Designing an antibody Fv against a thioredoxin family protein from Priestia megaterium

Target sequence: MINITVFTQNNCRNCAPVKLYLNDITPTLENVEFKYVNLDEVLPEVKESYKAKHRLMAAPTILFFRNEHEMARTSGITAIDDFLDCLEYARNAK

Starting Fv: VH: QVQLVQSGAELKKPGASVKLSCKASGYTSSDLEISWVKQATGQGLEWIGEIEIEDGWTYYNEKFKGRATLTADKSTSTAYMELRSLRSEDSAVYFCARLYGTGAMDIWGTGTTVTVSS VL: DIQMTQSPSSLSASVGDRVTITCKASDHVGLQMAWYQQKPGQAPRLLISGIKRLLTGVPSRFSGSGTGKDYTLTISSLQPEDFATYYCQQISTKGTTFGGGTKVEIK

Co-folded model of the target and the binder:
């Protein structure tokens, strides 16, 4: 089971293409769970906590967790290109 | 085509402060993130920190926390790095670079030389 | 607080040689490795991001690979313009760290 958290924000050039891509491929993926978080739809204190905890800089940022440990990440303009490689790594690493 | 234009060389005495600038020209974007990197003569690359131009969010290398301050002016797409309490080992070339994807640096300024001497 | 051990620190090679440079991370970096080339008096140039993705305009003789904590930059056939210093970069929640560099010199 890989837990995938997708952080987005408003006025984010790369967020819509990533959501479309993920919607398209999600039905073909096994043993994954998605969580979507728009940083502009949470309280300011929660946004600050997420950004500090995960070093969120570019949007979108996609984090890949196995057993609550971050195994991989991809973000920004390269998020789509790296998504499947990050997933494979998170499944198979160690 | 984005270009990062850095401020000119600085000659400073120990104990002084310096504030370097890095202006993104040829393109203005609300998602511009700038990283700062130190390279002393004949030495490797050392990350100082990074800043989101739009919101002013910063992340620092712990080594520089307390001495370096990153700020930005989004109206001019300019990032600033201030280094306080200068000492001779702060003599270096200081680069700014645009963050790309997950945190690589695809566009670099040409660097600003800071010389700290008595 | 991830340490990057880059090796070798320097090497001598001839035009046409295959060159391999390695970086070892002290902890898990999640595929976020980049490689840079730097010539004297110039800023670094990004060659590879995301372990193996070549940036536009980077010759195909450059390649990146890696698994776990061990990552490699390879130049399949060294050219005169490839004599430079090369750096790896890790990117993680704890920060960004560069390797110590590998100076590639003409033999």
């Amino acid at each position: 089971m890989i837990n995938i958290t997708v952080f987005t924000q408003n006025n984010c050039r790369n967020c819509a293409p990533v959501k479309l891509y993920l919607n398209d491929i999600t039905p073909t993926l096994e043993n994954v769970e998605f969580k979507y978080v728009n940083l502009d739809e949470v309280l300011p204190e929660v946004k600050e906590s997420y950004k500090a905890k995960h070093r969120l800089m570019a949007a979108p940022t996609i984090l890949f967790f196995r057993n609550e440990h971050e195994m991989a990440r991809t973000s920004g303009i390269t998020a789509i290109d790296d998504f499947l490689d990050c997933l494979e790594y998170a499944r198979n690493a160690k | 085509q984005v270009q990062l234009v850095q401020s000119g060389a600085e000659l400073k005495k120990p104990g002084a402060s310096v504030k370097l600038s890095c202006k993104a020209s040829g393109y203005t974007s609300s998602d511009l993130e700038i990283s700062w990197v130190k390279q002393a003569t004949g030495q490797g690359l050392e990350w100082i920190g990074e800043i989101e131009i739009e919101d002013g969010w910063t992340y620092y290398n712990e080594k520089f926390k307390g001495r370096a301050t990153l700020t930005a002016d989004k109206s001019t797409s300019t990032a600033y790095m201030e280094l306080r309490s200068l000492r001779s080992e702060d003599s270096a070339v200081y680069f700014c670079a645009r963050l790309y994807g997950t945190g690589a640096m695809d566009i670099w300024g040409t660097g600003t030389t800071v010389t700290v001497s008595s | 607080d991830i340490q990057m051990t880059q090796s070798p620190s320097s090497l001598s090679a001839s035009v046409g040689d295959r060159v391999t440079i390695t970086c070892k991370a002290s902890d898990h970096v999640g595929l976020q490795m980049a490689w840079y080339q730097q010539k004297p008096g110039q800023a670094p140039r990004l060659l590879i991001s995301g372990i193996k993705r070549l940036l536009t305009g980077v010759p195909s003789r450059f390649s990146g690979s890696g698994t776990g904590k061990d990552y490699t930059l390879t130049i399949s056939s060294l050219q005169p313009e490839d004599f430079a210093t090369y750096y790896c970069q890790q990117i993680s929640t704890k920060g960004t760290t560069f390797g110590g560099g590998t100076k590639v010199e003409i033999k």

The site spans a target loop around Arg55 and Met57, a strand from Glu70 to Ser75, and helices bearing Lys51 on one side and Asp82, Asp85 and Tyr89 on the other. The Fv's heavy and light chain residues are prefixed H: and L:, numbered sequentially along each chain; target residues have no prefix. All structures and binding outcomes here are predictions, with nothing measured. Each trial changes the parent, the best design so far.

What happens when L:Leu31 in CDR-L1 goes to Phe? Predicted binding is improved. Leucine rests against Asp85 and Cys86, and the ring keeps both while reaching Asp82 and Tyr89, probably covering this helix face more fully. This design becomes the parent.

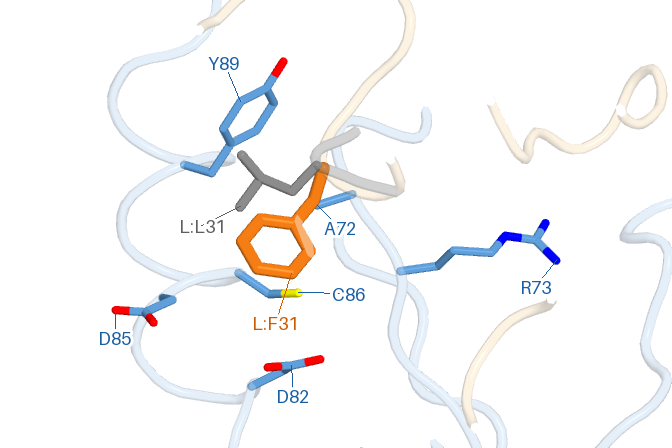
L:Leu31 to Phe beside Asp82, Asp85, Cys86 and Tyr89, with the old side chain gray, the new one orange and target residues blue. Each close-up shows one of several predicted models, with close polar atoms joined by dashes; the description keeps to bonds found in a majority of the models.

How does H:Ile51 to Lys in CDR-H2 fare? The predicted effect is strongly negative. Either residue only grazes Met57, but neighboring H:Glu52 loses its salt bridge to Lys51. The new charge may unsettle the loop.

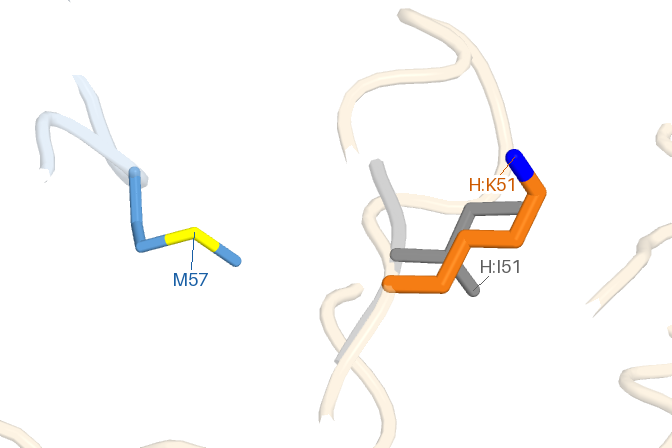
H:Ile51 to Lys near Met57.

What does L:Arg53 to Tyr do in CDR-L2? It is predicted to diminish binding sharply. Arginine forms salt bridges with Asp82 and Asp85 and a hydrogen bond to the Asp81 backbone. Tyrosine finds no lasting contact, suggesting that this acidic patch needs a positive partner.

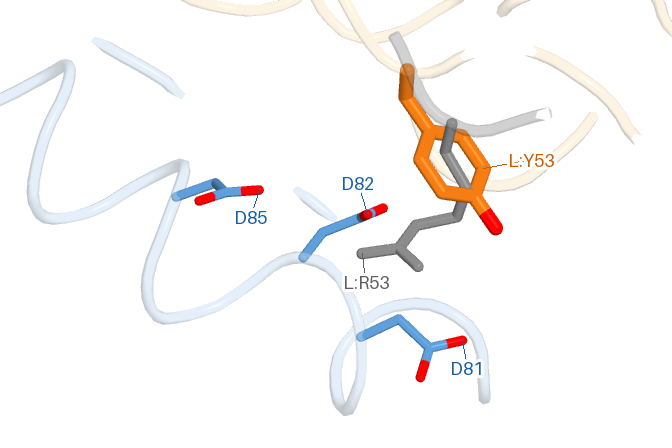
L:Arg53 to Tyr with Asp81, Asp82 and Asp85.

What comes of combining H:Leu32 to Tyr, H:Glu33 to Asp, L:Gln32 to Asn and L:Gly95 to Tyr? The set outperforms the parent in silico. In CDR-H1, the shorter H:Asp33 stays against Met57 and adds a hydrogen bond to the Ala58 backbone, while H:Tyr32 brushes Ala58. L:Asn32 and L:Tyr95 preserve hydrogen bonds with Arg73 and Arg55, respectively, and H:Gly101 gains backbone bonds to Ser75 and Thr78. No single change can be credited, and all four enter the new parent.

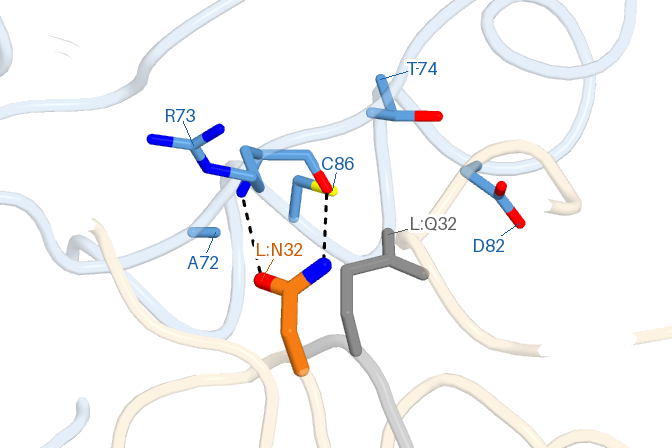
L:Gln32 to Asn with Ala72, Arg73 and Thr74.

How do H:Tyr59 to Val, H:Gly101 to Thr, L:Phe31 to Glu and L:Lys94 to Gln perform together? They are predicted to be highly deleterious, and no reliable complex emerges. Two contacting rings disappear, and glutamate would bring negative charge near Asp85, but the individual effects cannot be separated.

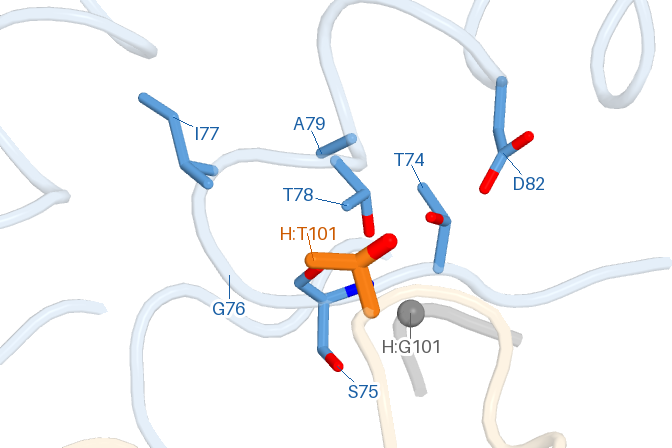
H:Gly101 to Thr, overlaid on the parent's pose, near Ser75 and Thr78.

What follows from H:Trp57 to Asp in CDR-H2? Predicted binding is greatly reduced. Tryptophan lies against Glu48 and Lys51, whereas aspartate offers only a salt bridge to Lys51. An exposed charge pair apparently cannot replace the broad ring.

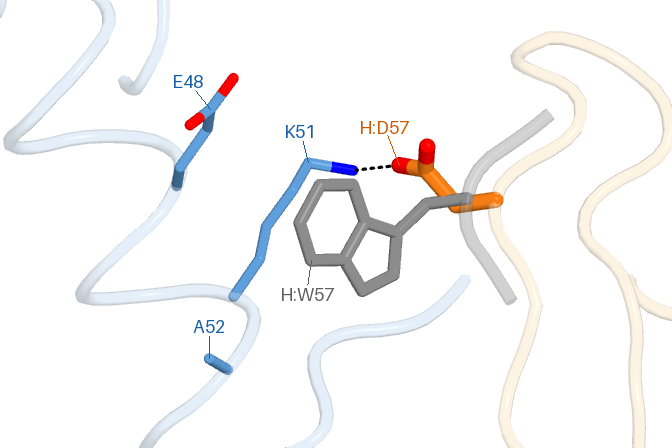
H:Trp57 to Asp beside Glu48 and Lys51.

And L:Thr93 to Ser in CDR-L3? The change is predicted to be neutral. Serine still touches His54 but drops the hydrogen bond to Glu70, which therefore seems dispensable. The parent keeps threonine.

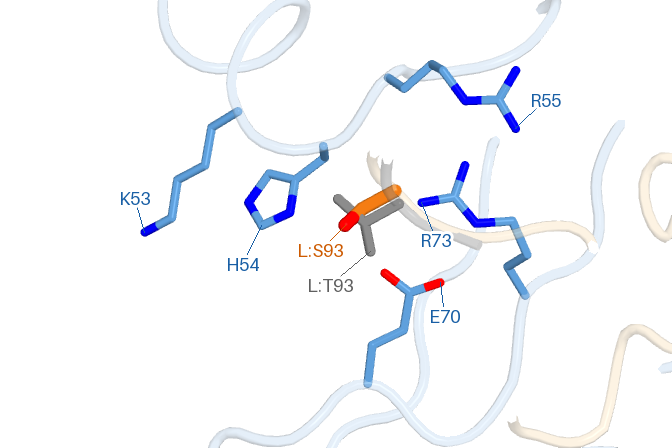
L:Thr93 to Ser near His54 and Glu70.

What is the effect of L:Arg53 to Pro? The variant underperforms badly in silico, with no dependable placement on the target. Proline cannot supply the salt bridge to Asp82 and may also distort the loop.

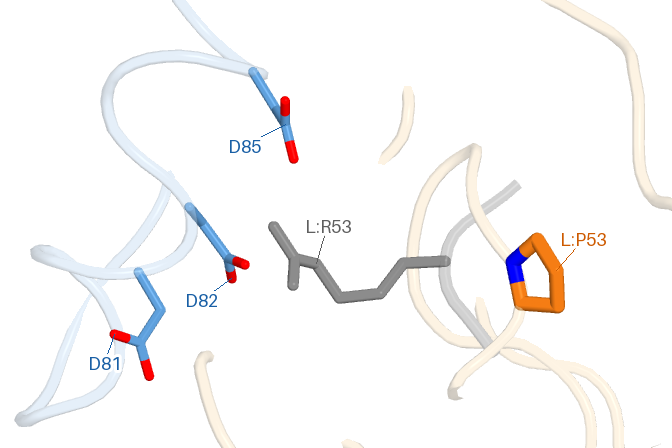
L:Arg53 to Pro with Asp81, Asp82 and Asp85.

What about H:Asp55 to Asn, H:Gly101 to His, L:Phe31 to Tyr and L:Thr96 to Ala? Together their predicted effect is strongly negative. H:His101 and L:Tyr31 both add hydrogen bonds to Asp82. However, H:Asn55 trades salt bridges with Lys47 and Lys51 for a hydrogen bond to Gln9, and Arg55 loses its bonds to light chain positions 95 and 96. These losses may outweigh the gains.

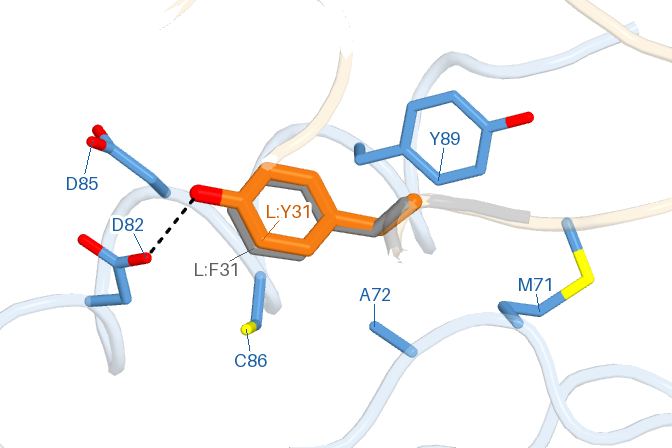
L:Phe31 to Tyr among Asp82, Asp85, Cys86 and Tyr89.

How does the Fv respond to H:Asp55 to Glu, H:Trp57 to Phe, L:Gly30 to Lys and L:Phe31 to Leu? Predicted binding is much reduced, and the modelled complex is too uncertain to read. The set shrinks the side chains facing Lys51 and Tyr89 at H:57 and L:31, which may contribute.

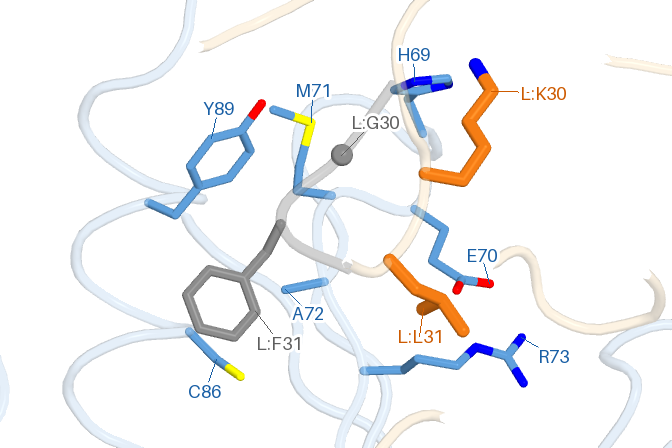
L:Phe31 to Leu and L:Gly30 to Lys, overlaid on the parent's pose, near Met71, Cys86 and Tyr89.

Where do H:Trp57 to Phe, L:Gly30 to Lys, L:Asn32 to Arg and L:Thr93 to Pro lead? They are predicted to diminish binding severely, leaving no trustworthy pose. Arginine in place of L:Asn32 would put a positive charge beside Arg73, one of several possible causes.

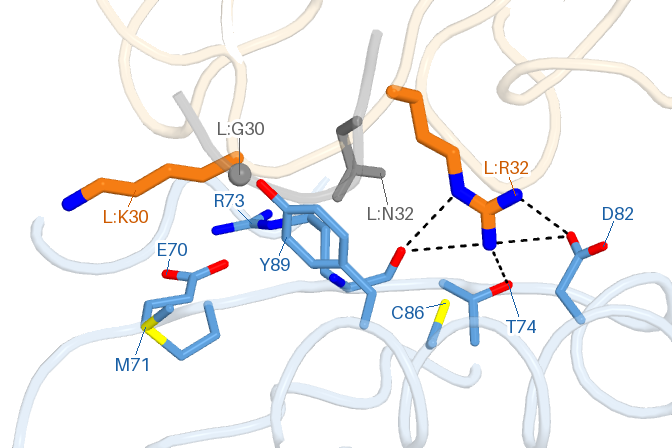
L:Asn32 to Arg and L:Gly30 to Lys near Met71 and Arg73.

What does L:Arg53 to Tyr do in the present parent? It is predicted to be very deleterious. This time the ring settles against Asp85, but the Asp82 salt bridge and Asp81 contact vanish. Packing seems a poor substitute for charge here.

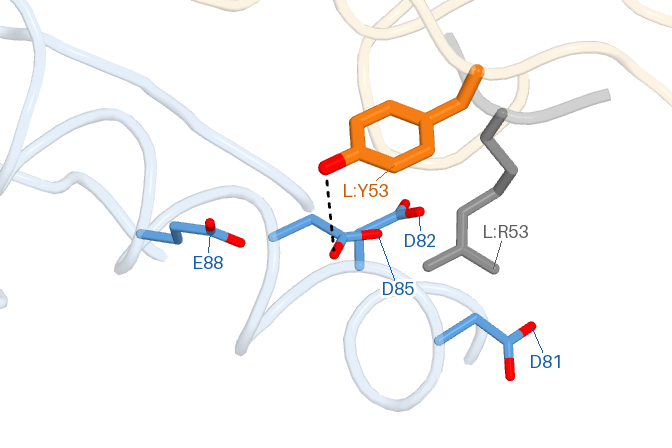
L:Arg53 to Tyr beside Asp81, Asp82 and Asp85.

What results from H:Asp33 to Glu, H:Tyr100 to Leu, H:Gly101 to Ala and L:Gly30 to Asn? The combination underperforms by a wide margin in silico and yields no credible complex. It alters the residues that meet Ala58, Ser75 and Thr78 all at once, so the cause stays unresolved.

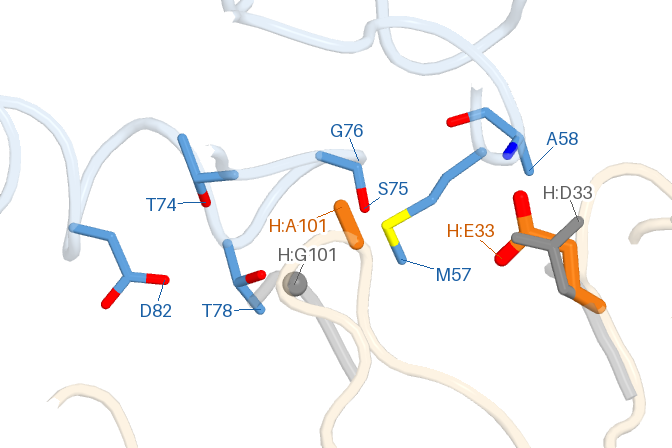
H:Gly101 to Ala and H:Asp33 to Glu, overlaid on the parent's pose, near Met57, Ala58, Ser75 and Thr78.

How does H:Gly101 to Met in CDR-H3 fare alone? Predicted binding falls steeply. Glycine's backbone hydrogen bonds to Ser75 and Thr78 give way to faint contact, and H:Asp33 loses Ala58. Glycine may best suit this close approach, although the earlier histidine variant shows that a side chain can be accommodated.

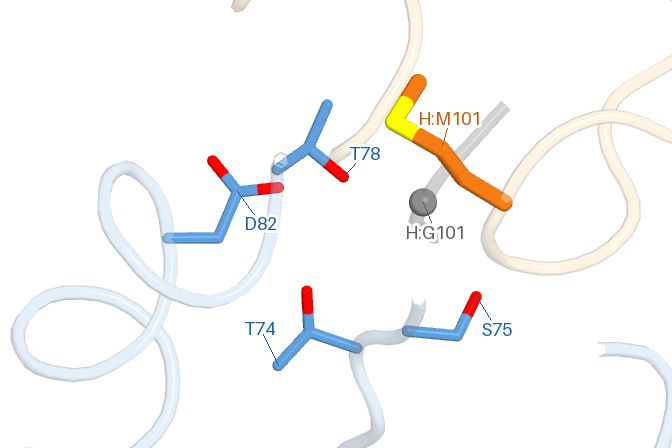
H:Gly101 to Met beside Ser75 and Thr78.

What does L:Gly30 to Gln in CDR-L1 bring? The predicted effect is negative, though not drastic. Glycine only skims Met71 and Tyr89, while glutamine lies against Glu70 and Met71 and bonds backbone to backbone with Arg73. Meanwhile the heavy chain loses contacts with Ala58 and Thr78, so the local gain may shift the whole Fv.

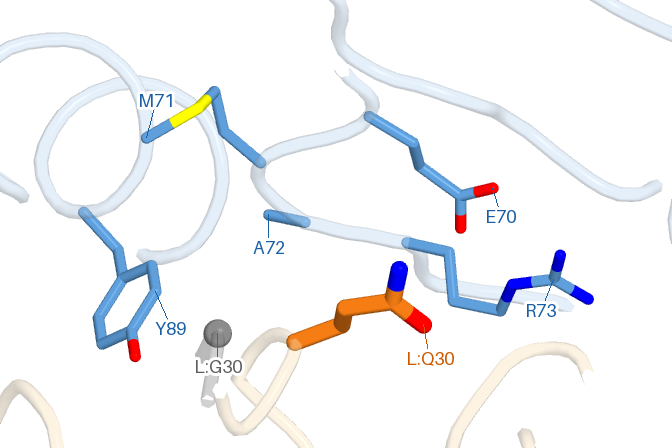
L:Gly30 to Gln near Glu70, Met71 and Arg73.

What happens with H:Asp31 to Gln, H:Tyr32 to Leu, L:Gly30 to Tyr and L:Thr93 to Tyr? The set is predicted to be highly deleterious, with no convincing pose. It removes the charge that pairs H:Asp31 with Arg13 and puts two bulky rings where small residues sat; either could matter.

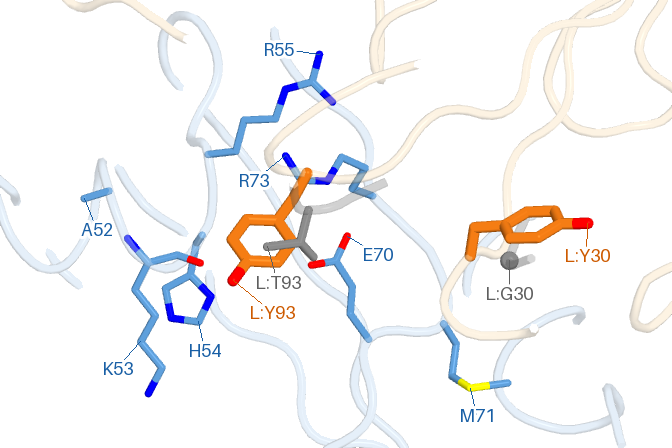
L:Thr93 to Tyr and L:Gly30 to Tyr, overlaid on the parent's pose, near His54, Glu70 and Met71.

How do H:Glu50 to Asp, H:Tyr59 to Thr, L:Asn32 to Ser and L:Arg53 to Tyr compare with the parent? They underperform heavily in silico. H:Asp50 keeps the salt bridge to Arg55, but hydrogen bonds to the Leu56 and Arg73 backbones go, as does the Asp82 salt bridge. L:Arg53 to Tyr is costly by itself and could suffice to explain this.

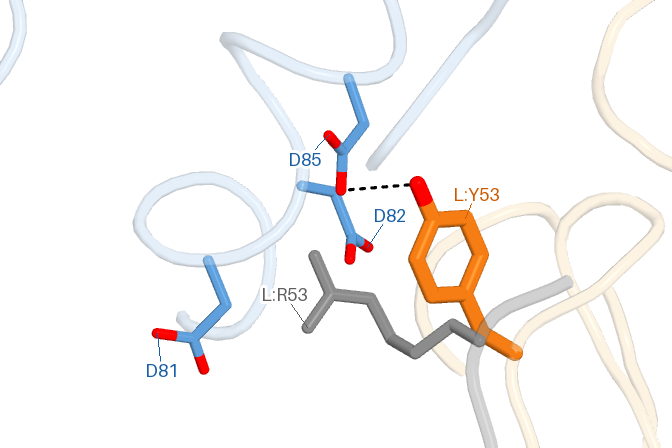
L:Arg53 to Tyr with Asp81, Asp82 and Asp85.

What does H:Tyr59 to Leu in CDR-H2 do on its own? It is predicted to diminish binding greatly. Leucine still leans on Arg55 but cannot hydrogen bond to the Leu56 backbone. Threonine also missed that bond, suggesting that tyrosine's reach and hydroxyl both count.

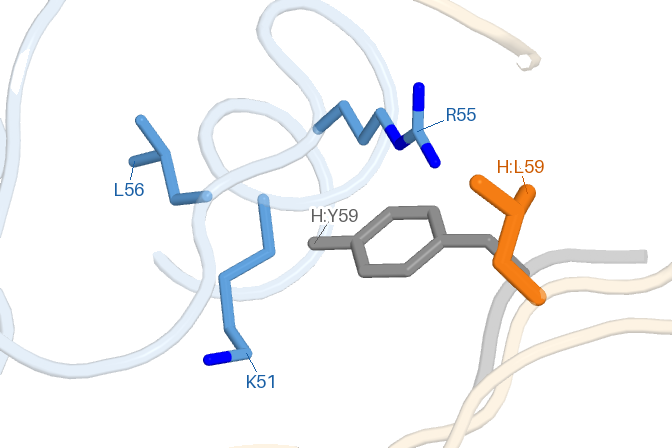
H:Tyr59 to Leu near Arg55 and Leu56.

The best design overall carries L:Leu31 to Phe, H:Leu32 to Tyr, H:Glu33 to Asp, L:Gln32 to Asn and L:Gly95 to Tyr. Its interface is modelled with confidence, and its predicted binding is far better than that of the starting Fv.

Final Fv: VH: QVQLVQSGAELKKPGASVKLSCKASGYTSSDYDISWVKQATGQGLEWIGEIEIEDGWTYYNEKFKGRATLTADKSTSTAYMELRSLRSEDSAVYFCARLYGTGAMDIWGTGTTVTVSS VL: DIQMTQSPSSLSASVGDRVTITCKASDHVGFNMAWYQQKPGQAPRLLISGIKRLLTGVPSRFSGSGTGKDYTLTISSLQPEDFATYYCQQISTKYTTFGGGTKVEIK

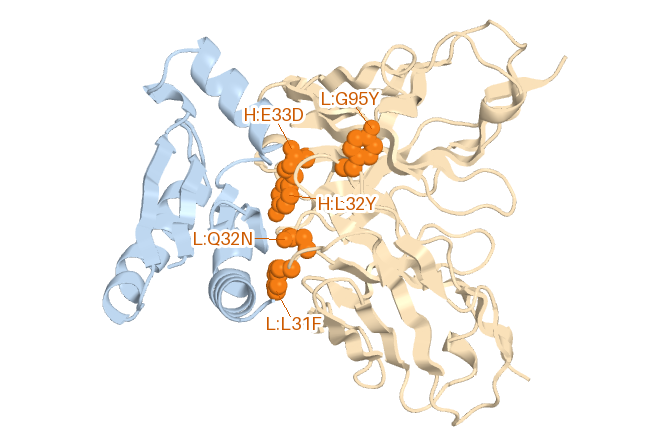
The final complex, with the target pale blue, the Fv pale orange and side chains that differ from the start as orange spheres.

For this target, the predictions favor phenylalanine at L:31 against Cys86 and Tyr89, arginine at L:53 facing the acidic patch around Asp82, tryptophan at H:57 over Glu48 and Lys51, and tyrosine at H:59 reaching the Leu56 backbone. They also favor glycine at H:101 beside Ser75 and Thr78 and, less strongly, at L:30. Acidic residues at H:31, H:50, H:52 and H:55 meet Arg13, Arg55, Lys51 and Lys47, and short polar residues at H:33 and L:32 bond to the target backbone, though none of these is tested alone. Threonine or serine serves at L:93. The predictions argue against lysine at H:51, removing the charge at L:53, replacing the key rings with smaller side chains, and adding local contacts at the expense of those elsewhere in the interface.